# Minibinder design against a nonstructural protein

Target, a nonstructural protein: MLKKIFAIYDEKSEAYLQPFFMDTNGQAIRAITDCLSDPDHNFARHPSDYTLFIIGEFDNNTASIDSFKTSLGNLVEFKPKVAQLHSITGDLEQGDNK

Starting binder: SKEINVSDAEIDRILAGLSPQVREIAKDMYRRVRAAGAKTLDEKLDKGMDVAQEVASKYPGITARDVRIIFIYLMMEVAKRQ

Computed backbone of the complex, before any changes:
């Protein structure tokens, strides 16, 4: 059975926080959105300082670890505000995109 | 394990005041994740990561990051209301 391994990169400390395991990327994203819903959580105070990565997979039958690193996004992406959506436009052309 | 569901009309209400393009992207994403069998919030968020680039490719100047932001906003607003 494979578990996905995630870690949060903290740009201010220039280090990855302690990794954690989930079955899917969706579970990891949901866990992050829960942290961001708590205004006292460090992630919620400064979300732009943190980036979610998947860093590998762990096989709990063999203890094998397959190591890689892919960004899933900066934490501002996981609790977007309506103001951020207003800034999303296509190519800037006169009267073409809103 | 709780299933979440939203109609096109509800999406339009949640995204009222945003551009027609943002609303259309949100509906396209929702249709795709639902068609793939994703029922719960976790499943929809997971499948949304898989399909965002394909949706973004349909809209000039729109990135996969833009699509993810739109879809996550929609999913969080839907979850609040249910």
């Amino acid at each position: 059975m494979l578990k996905k391994i995630f870690a949060i990169y903290d740009e201010k400390s220039e280090a990855y926080l302690q990794p954690f395991f989930m079955d899917t990327n969706g579970q990891a994203i949901r866990a992050i959105t829960d942290c961001l819903s708590d205004p006292d959580h460090n992630f919620a105070r400064h979300p732009s300082d943190y980036t979610l990565f998947i860093i590998g997979e762990f096989d709990n039958n063999t203890a094998s670890i397959d190591s890689f690193k892919t960004s899933l996004g900066n934490l501002v992406e996981f609790k977007p505000k309506v103001a951020q959506l207003h800034s999303i436009t296509g190519d800037l052309e006169q009267g073409d995109n809103k | 394990s709780k299933e979440i569901n939203v109609s096109d009309a509800e999406i339009d209400r949640i995204l009222a005041g945003l551009s027609p393009q943002v609303r259309e992207i949100a509906k396209d994403m929702y249709r795709r994740v639902r068609a793939a069998g994703a029922k719960t919030l976790d499943e929809k968020l997971d499948k949304g990561m898989d399909v965002a680039q394909e949706v973004a490719s349909k809209y000039p100047g729109i990135t996969a990051r833009d699509v993810r932001i739109i879809f996550i906003y929609l999913m969080m607003e839907v979850a609040k209301r249910q």

All structures and binding outcomes here come from prediction, not measurement.

## 1. L45M + I72F + Y73L

In the starting binder, our first reference, Leu45 in helix 3 touches target Ile29 and Arg30. In helix 4, Ile72 meets target Phe78 and Pro80, and Tyr73 covers target Pro80, Val82 and Leu85. The combination is predicted to be severely damaging and is dropped. No reliable complex emerges; these nonpolar surfaces may need particular side-chain shapes.

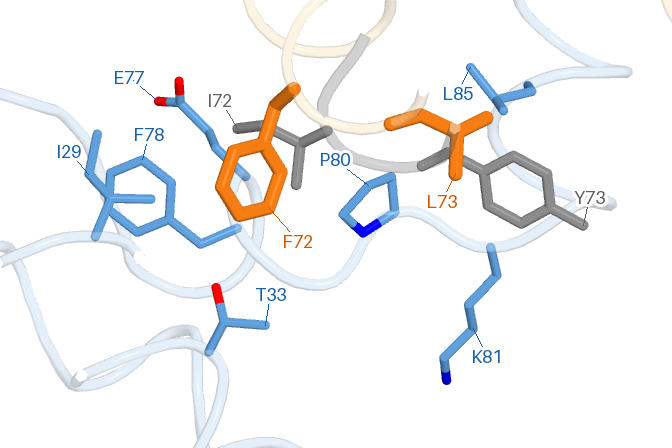
I72F + Y73L near target Phe78, Pro80 and Leu85, with old side chains gray, new ones orange and target residues blue. Each close-up shows one of several predicted models, with close polar atoms joined by dashes; the text goes by what most predictions agree on, which may be fewer bonds.

## 2. R68H

Binder Arg68 in helix 4 forms a salt bridge with target Glu77. Histidine is predicted to be tolerated, with no real gain, so the reference stays. His68 only grazes target Ile29 and Phe78. The bridge seems dispensable, perhaps because binder Arg65 also pairs with Glu77.

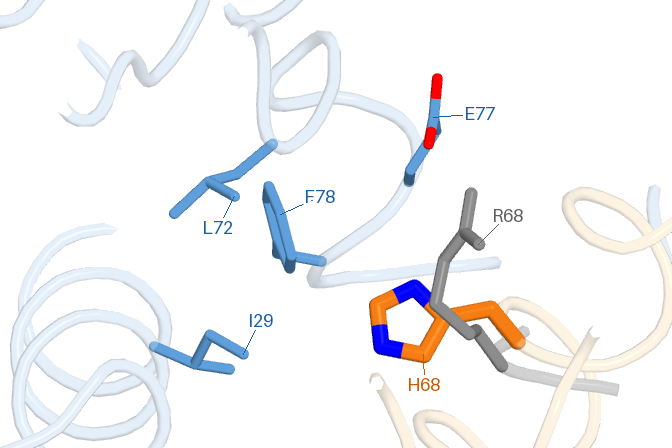
R68H beside target Ile29, Glu77 and Phe78.

## 3. V22I

Binder Val22 in helix 2 scarcely reaches target Leu85 and Ile88. The modelled interaction gets stronger, and this candidate becomes the reference. Ile22 rests against target Leu85 and Thr89, its extra carbon probably filling a gap.

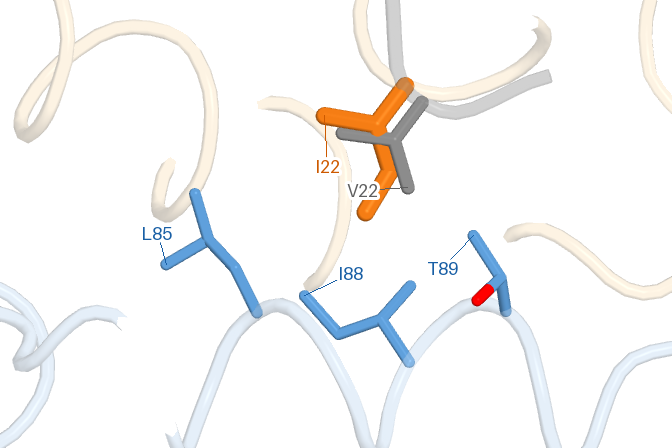
V22I with target Leu85, Ile88 and Thr89.

## 4. D46Q

Binder Asp46 in helix 3 touches target Thr24 and Gly26 and hydrogen-bonds to the backbone of Asn25 and Gly26. The mutation is computed to be strongly unfavorable and is discarded. Gln46 keeps only the Gly26 bond. These target residues begin a helix, whose exposed backbone NH groups likely prefer a short, negatively charged partner.

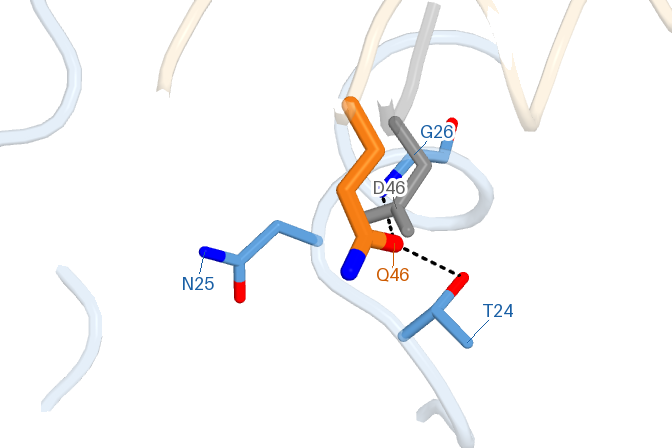
D46Q at target Thr24, Asn25 and Gly26.

## 5. R65E + Y73M + K80Q

In binder helix 4, Arg65 pairs with target Glu77, Tyr73 covers the patch around target Pro80, and Lys80 has no consistent contact. The modelled interaction gets much weaker, and the reference stands. The binder cannot be placed with confidence. Charge repulsion from Glu77 and loss of the aromatic ring are both plausible causes.

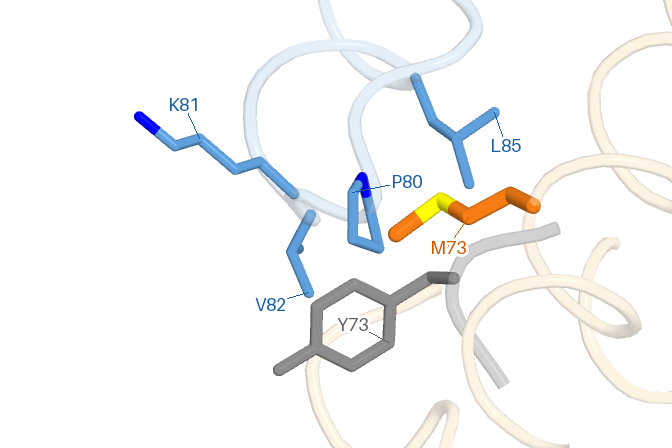
Y73M near target Pro80, Val82 and Leu85.

## 6. I22N + D42L + L45A

Binder Ile22 touches target Leu85 and Thr89, and Leu45 touches target Ile29 and Arg30. Asp42, in binder helix 3, lies against target Gln27 and forms a salt bridge with Arg30. Predicted to be highly damaging, the set is dropped. No dependable binding arrangement appears, possibly because two hydrophobic contacts and a charge pair are disrupted together.

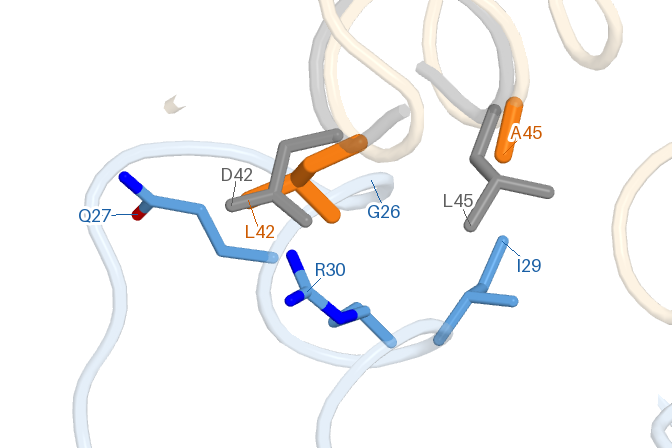
D42L + L45A laid onto the reference's pose, by target Gln27, Ile29 and Arg30.

## 7. S19Y + D46E + D66L

The binder's loop residue Ser19 touches target Thr89, Asp46 caps the target helix at Asn25, and Asp66 in helix 4 meets target Ile88. This candidate is computed to be very unfavorable and is not kept. Tyr19 and Leu66 retain their partners, and Glu46 makes both backbone bonds, though it leaves target Thr24. The contacts do not explain so large a loss.

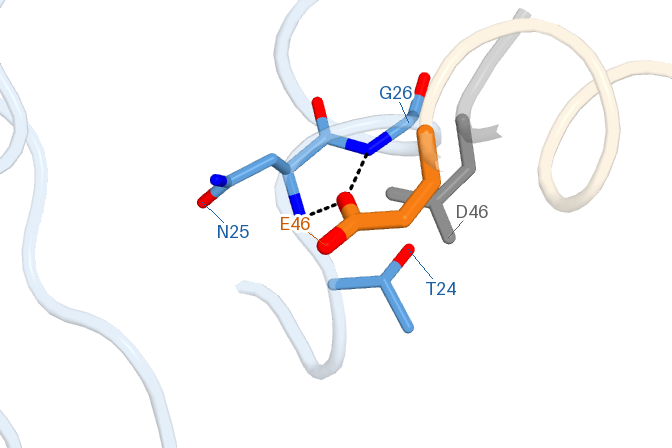
D46E with target Thr24, Asn25 and Gly26.

## 8. I22A + L41V + M76E

Binder Ile22 touches target Leu85 and Thr89, Leu41 in helix 3 touches target Arg30, and Met76 in helix 4 touches target Thr33. The modelled interaction weakens sharply, so the reference holds. Val41 and Glu76 keep their partners, but Ala22 loses Leu85, and binder Leu18 leaves target Val82 and His86. Thinner hydrophobic packing may be responsible, as may the new charge.

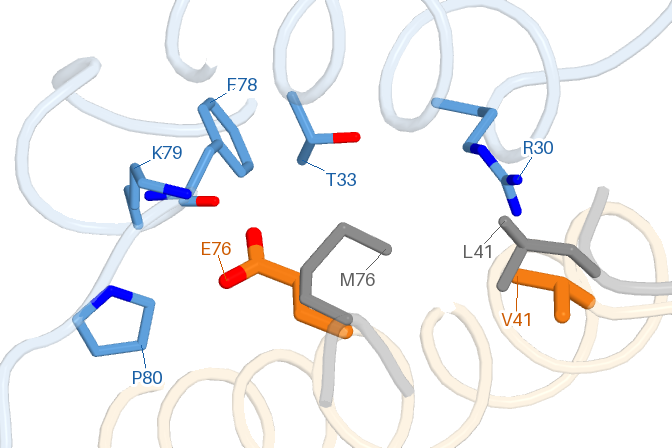
L41V + M76E near target Arg30, Thr33 and Phe78.

## 9. Q21K + K39R + M76L

Binder Gln21 in helix 2 brushes target Thr89, loop residue Lys39 has no steady partner, and Met76 meets target Thr33. The trio is predicted to be advantageous and becomes the reference. Lys21 now sits against Thr89, Leu76 keeps Thr33, and Arg39 has no steady contact either. Binder Ser19 gains target Glu93, while Ile22 trades target Leu85 for Ile88. Better seating of helix 2 may help, but no mutation can be singled out.

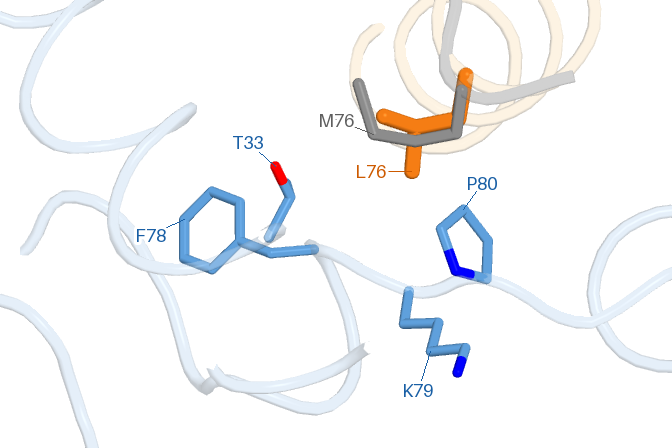
M76L beside target Thr33, Phe78 and Pro80.

## 10. D46Y + D66R + L76F

Binder Asp46 bonds to the target backbone at Asn25 and Gly26, Asp66 touches target Ile88, and Leu76 touches target Thr33. The result is computed to be heavily unfavorable, and the candidate is dropped. Its placement is unreliable. Losing the helix cap is a likely contributor, given D46Q.

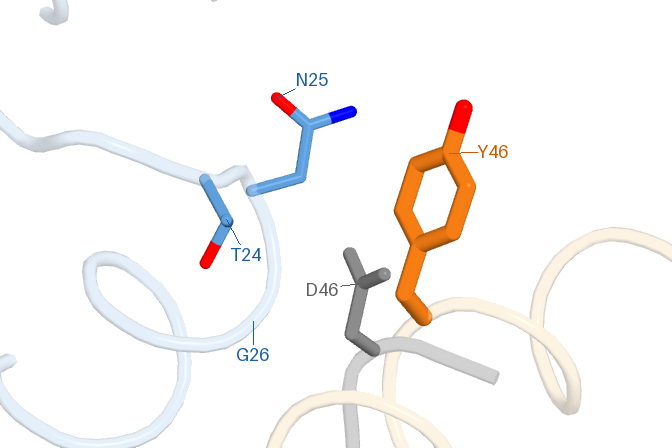
D46Y by target Thr24, Asn25 and Gly26.

## 11. D42T + D66N + L76N

Binder Asp42 pairs with target Arg30, Asp66 meets target Ile88, and Leu76 meets target Thr33. The modelled interaction stays about level, leaving the reference in place. Thr42 touches target Gln27 and Arg30 without a salt bridge, Asn66 keeps Ile88, and Asn76 trades Thr33 for a hydrogen bond to the target's Phe78 backbone. Binder Met49 loses target Leu72, and binder Arg68 its bridge. Gains and losses may cancel.

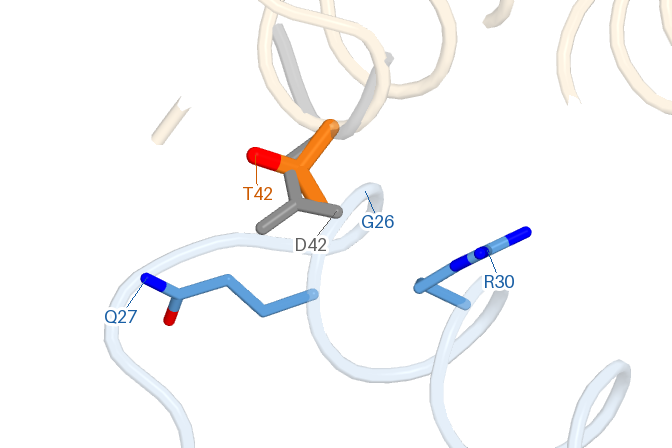
D42T with target Gly26, Gln27 and Arg30.

## 12. L76F

Binder Leu76 rests on target Thr33. Phenylalanine here is predicted to be damaging and is not adopted. The ring adds target Arg30, but binder Ser19 loses target Glu93 and Asp46 stops packing against target Gly26. The extra bulk may shift the binder.

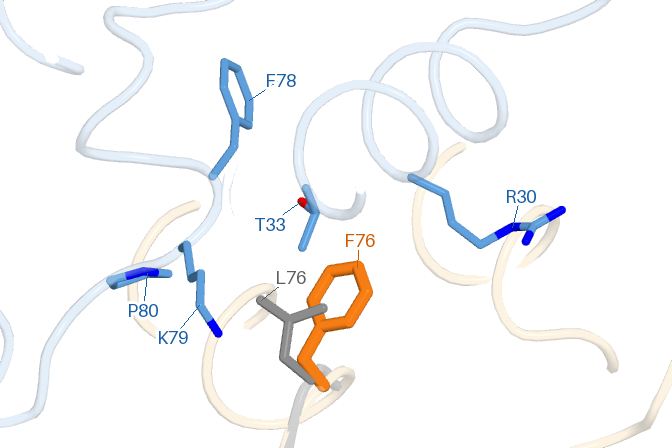
L76F near target Arg30, Thr33 and Phe78.

## 13. D42T + D66N + V67A

Binder Asp42 pairs with target Arg30, Asp66 touches target Ile88, and Val67 in helix 4 has no regular contact. These mutations are computed to be favorable, giving a new reference. Thr42 hydrogen-bonds to Arg30 and touches target Gly26 and Gln27, while Asn66 keeps Ile88. Binder Lys21 and Ile22 gain target Leu92, Ser19 moves from target Glu93 to Thr89, and Leu18 leaves target Val82. Compared with candidate 11, the benefit could come from keeping Leu76 or from Ala67 acting indirectly.

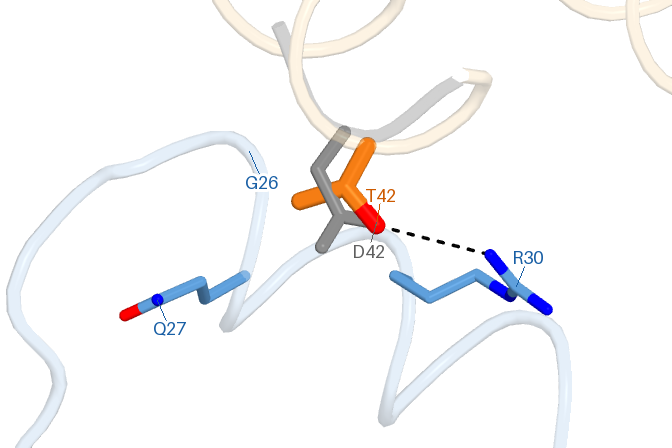
D42T among target Gly26, Gln27 and Arg30.

## 14. S19T + T42I + Y73R

Binder Ser19 touches target Thr89, Thr42 bonds to target Arg30, and Tyr73 spans target Pro80, Val82 and Leu85. The modelled interaction becomes far weaker, and the reference is retained. Thr19 keeps its partner, but Ile42 cannot hydrogen-bond through its side chain. Arg73 bonds to the Pro80 backbone yet packs only against Leu85, and binder Ile72 loses Pro80. A charged chain probably suits this nonpolar patch poorly.

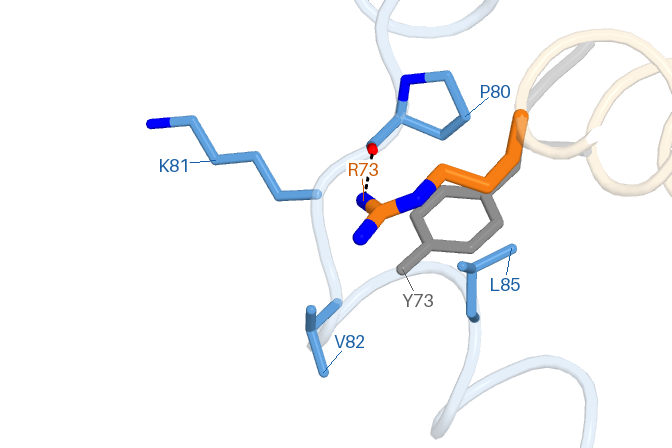
Y73R by target Pro80, Val82 and Leu85.

## 15. L18E + T42D + N66Q

The binder's loop residue Leu18 touches target Leu85 and His86, Thr42 bonds to target Arg30, and Asn66 meets target Ile88. The set is predicted to be very damaging and is discarded. Glu18 bonds to His86, Asp42 restores the Arg30 bridge, and Gln66 bonds to target Asp91, but binder Ile22 loses target Leu92. The new polar links may not repay the cost of placing a charge against Leu85.

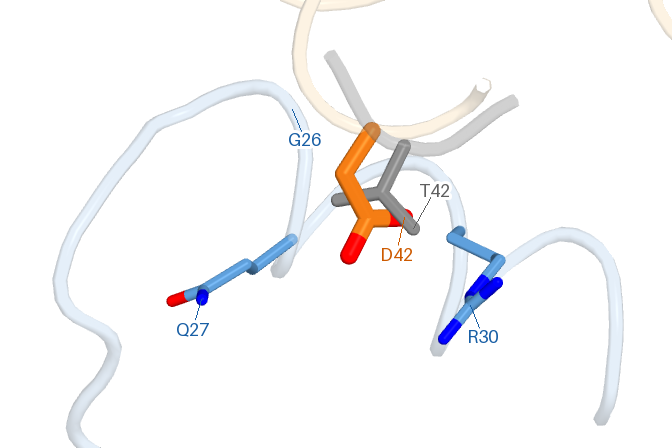
T42D beside target Gly26, Gln27 and Arg30.

## 16. Y73H

Binder Tyr73 covers target Pro80, Val82 and Leu85. The swap is computed to be unfavorable, so tyrosine stays. His73 reaches only Leu85, while binder Ile72 loses target Pro80 and Leu18 loses target His86. The smaller, more polar ring apparently cannot span the patch.

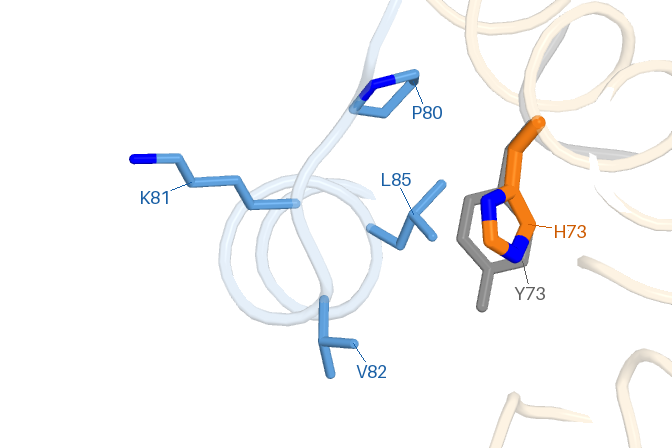
Y73H with target Pro80, Val82 and Leu85.

## What the predictions favor

Candidate 13 is the best overall, with a confidently modelled interface and much stronger predicted binding than the start. It carries Q21K + V22I + K39R + D42T + D66N + V67A + M76L.

Final binder: SKEINVSDAEIDRILAGLSPKIREIAKDMYRRVRAAGARTLTEKLDKGMDVAQEVASKYPGITARNARIIFIYLMLEVAKRQ

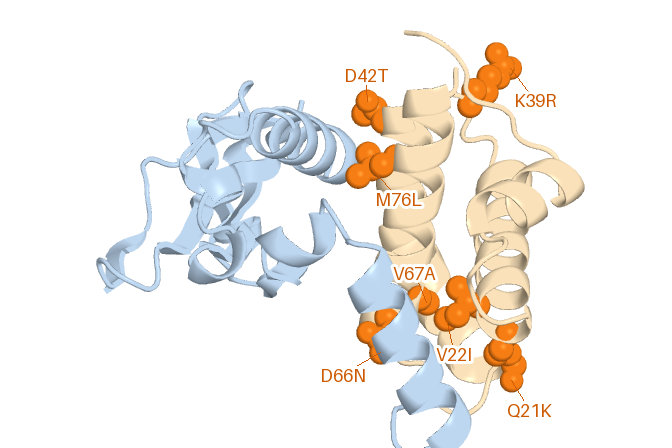
The final complex, target pale blue and binder pale orange, with side chains that differ from the start as orange spheres.

The clearest predicted preferences on the binder are Asp46 to cap the target helix at Asn25 and Gly26, Tyr73 across target Pro80, Val82 and Leu85, and Ile22 near target Ile88, Thr89 and Leu92. Against target Thr33, leucine is favored over the bulkier phenylalanine at binder position 76.

Combined mutations give less certain support for keeping binder Leu18, Leu45 and Ile72 as nonpolar contacts, Arg65 opposite target Glu77, and small polar residues at binder positions 42 and 66.

The predictions argue against lengthening Asp46, shrinking Ile22, replacing Tyr73 or putting charges on the nonpolar patches. The salt bridges from binder positions 42 and 68 appear optional, and extra polar bonds do not seem to make up for lost hydrophobic packing.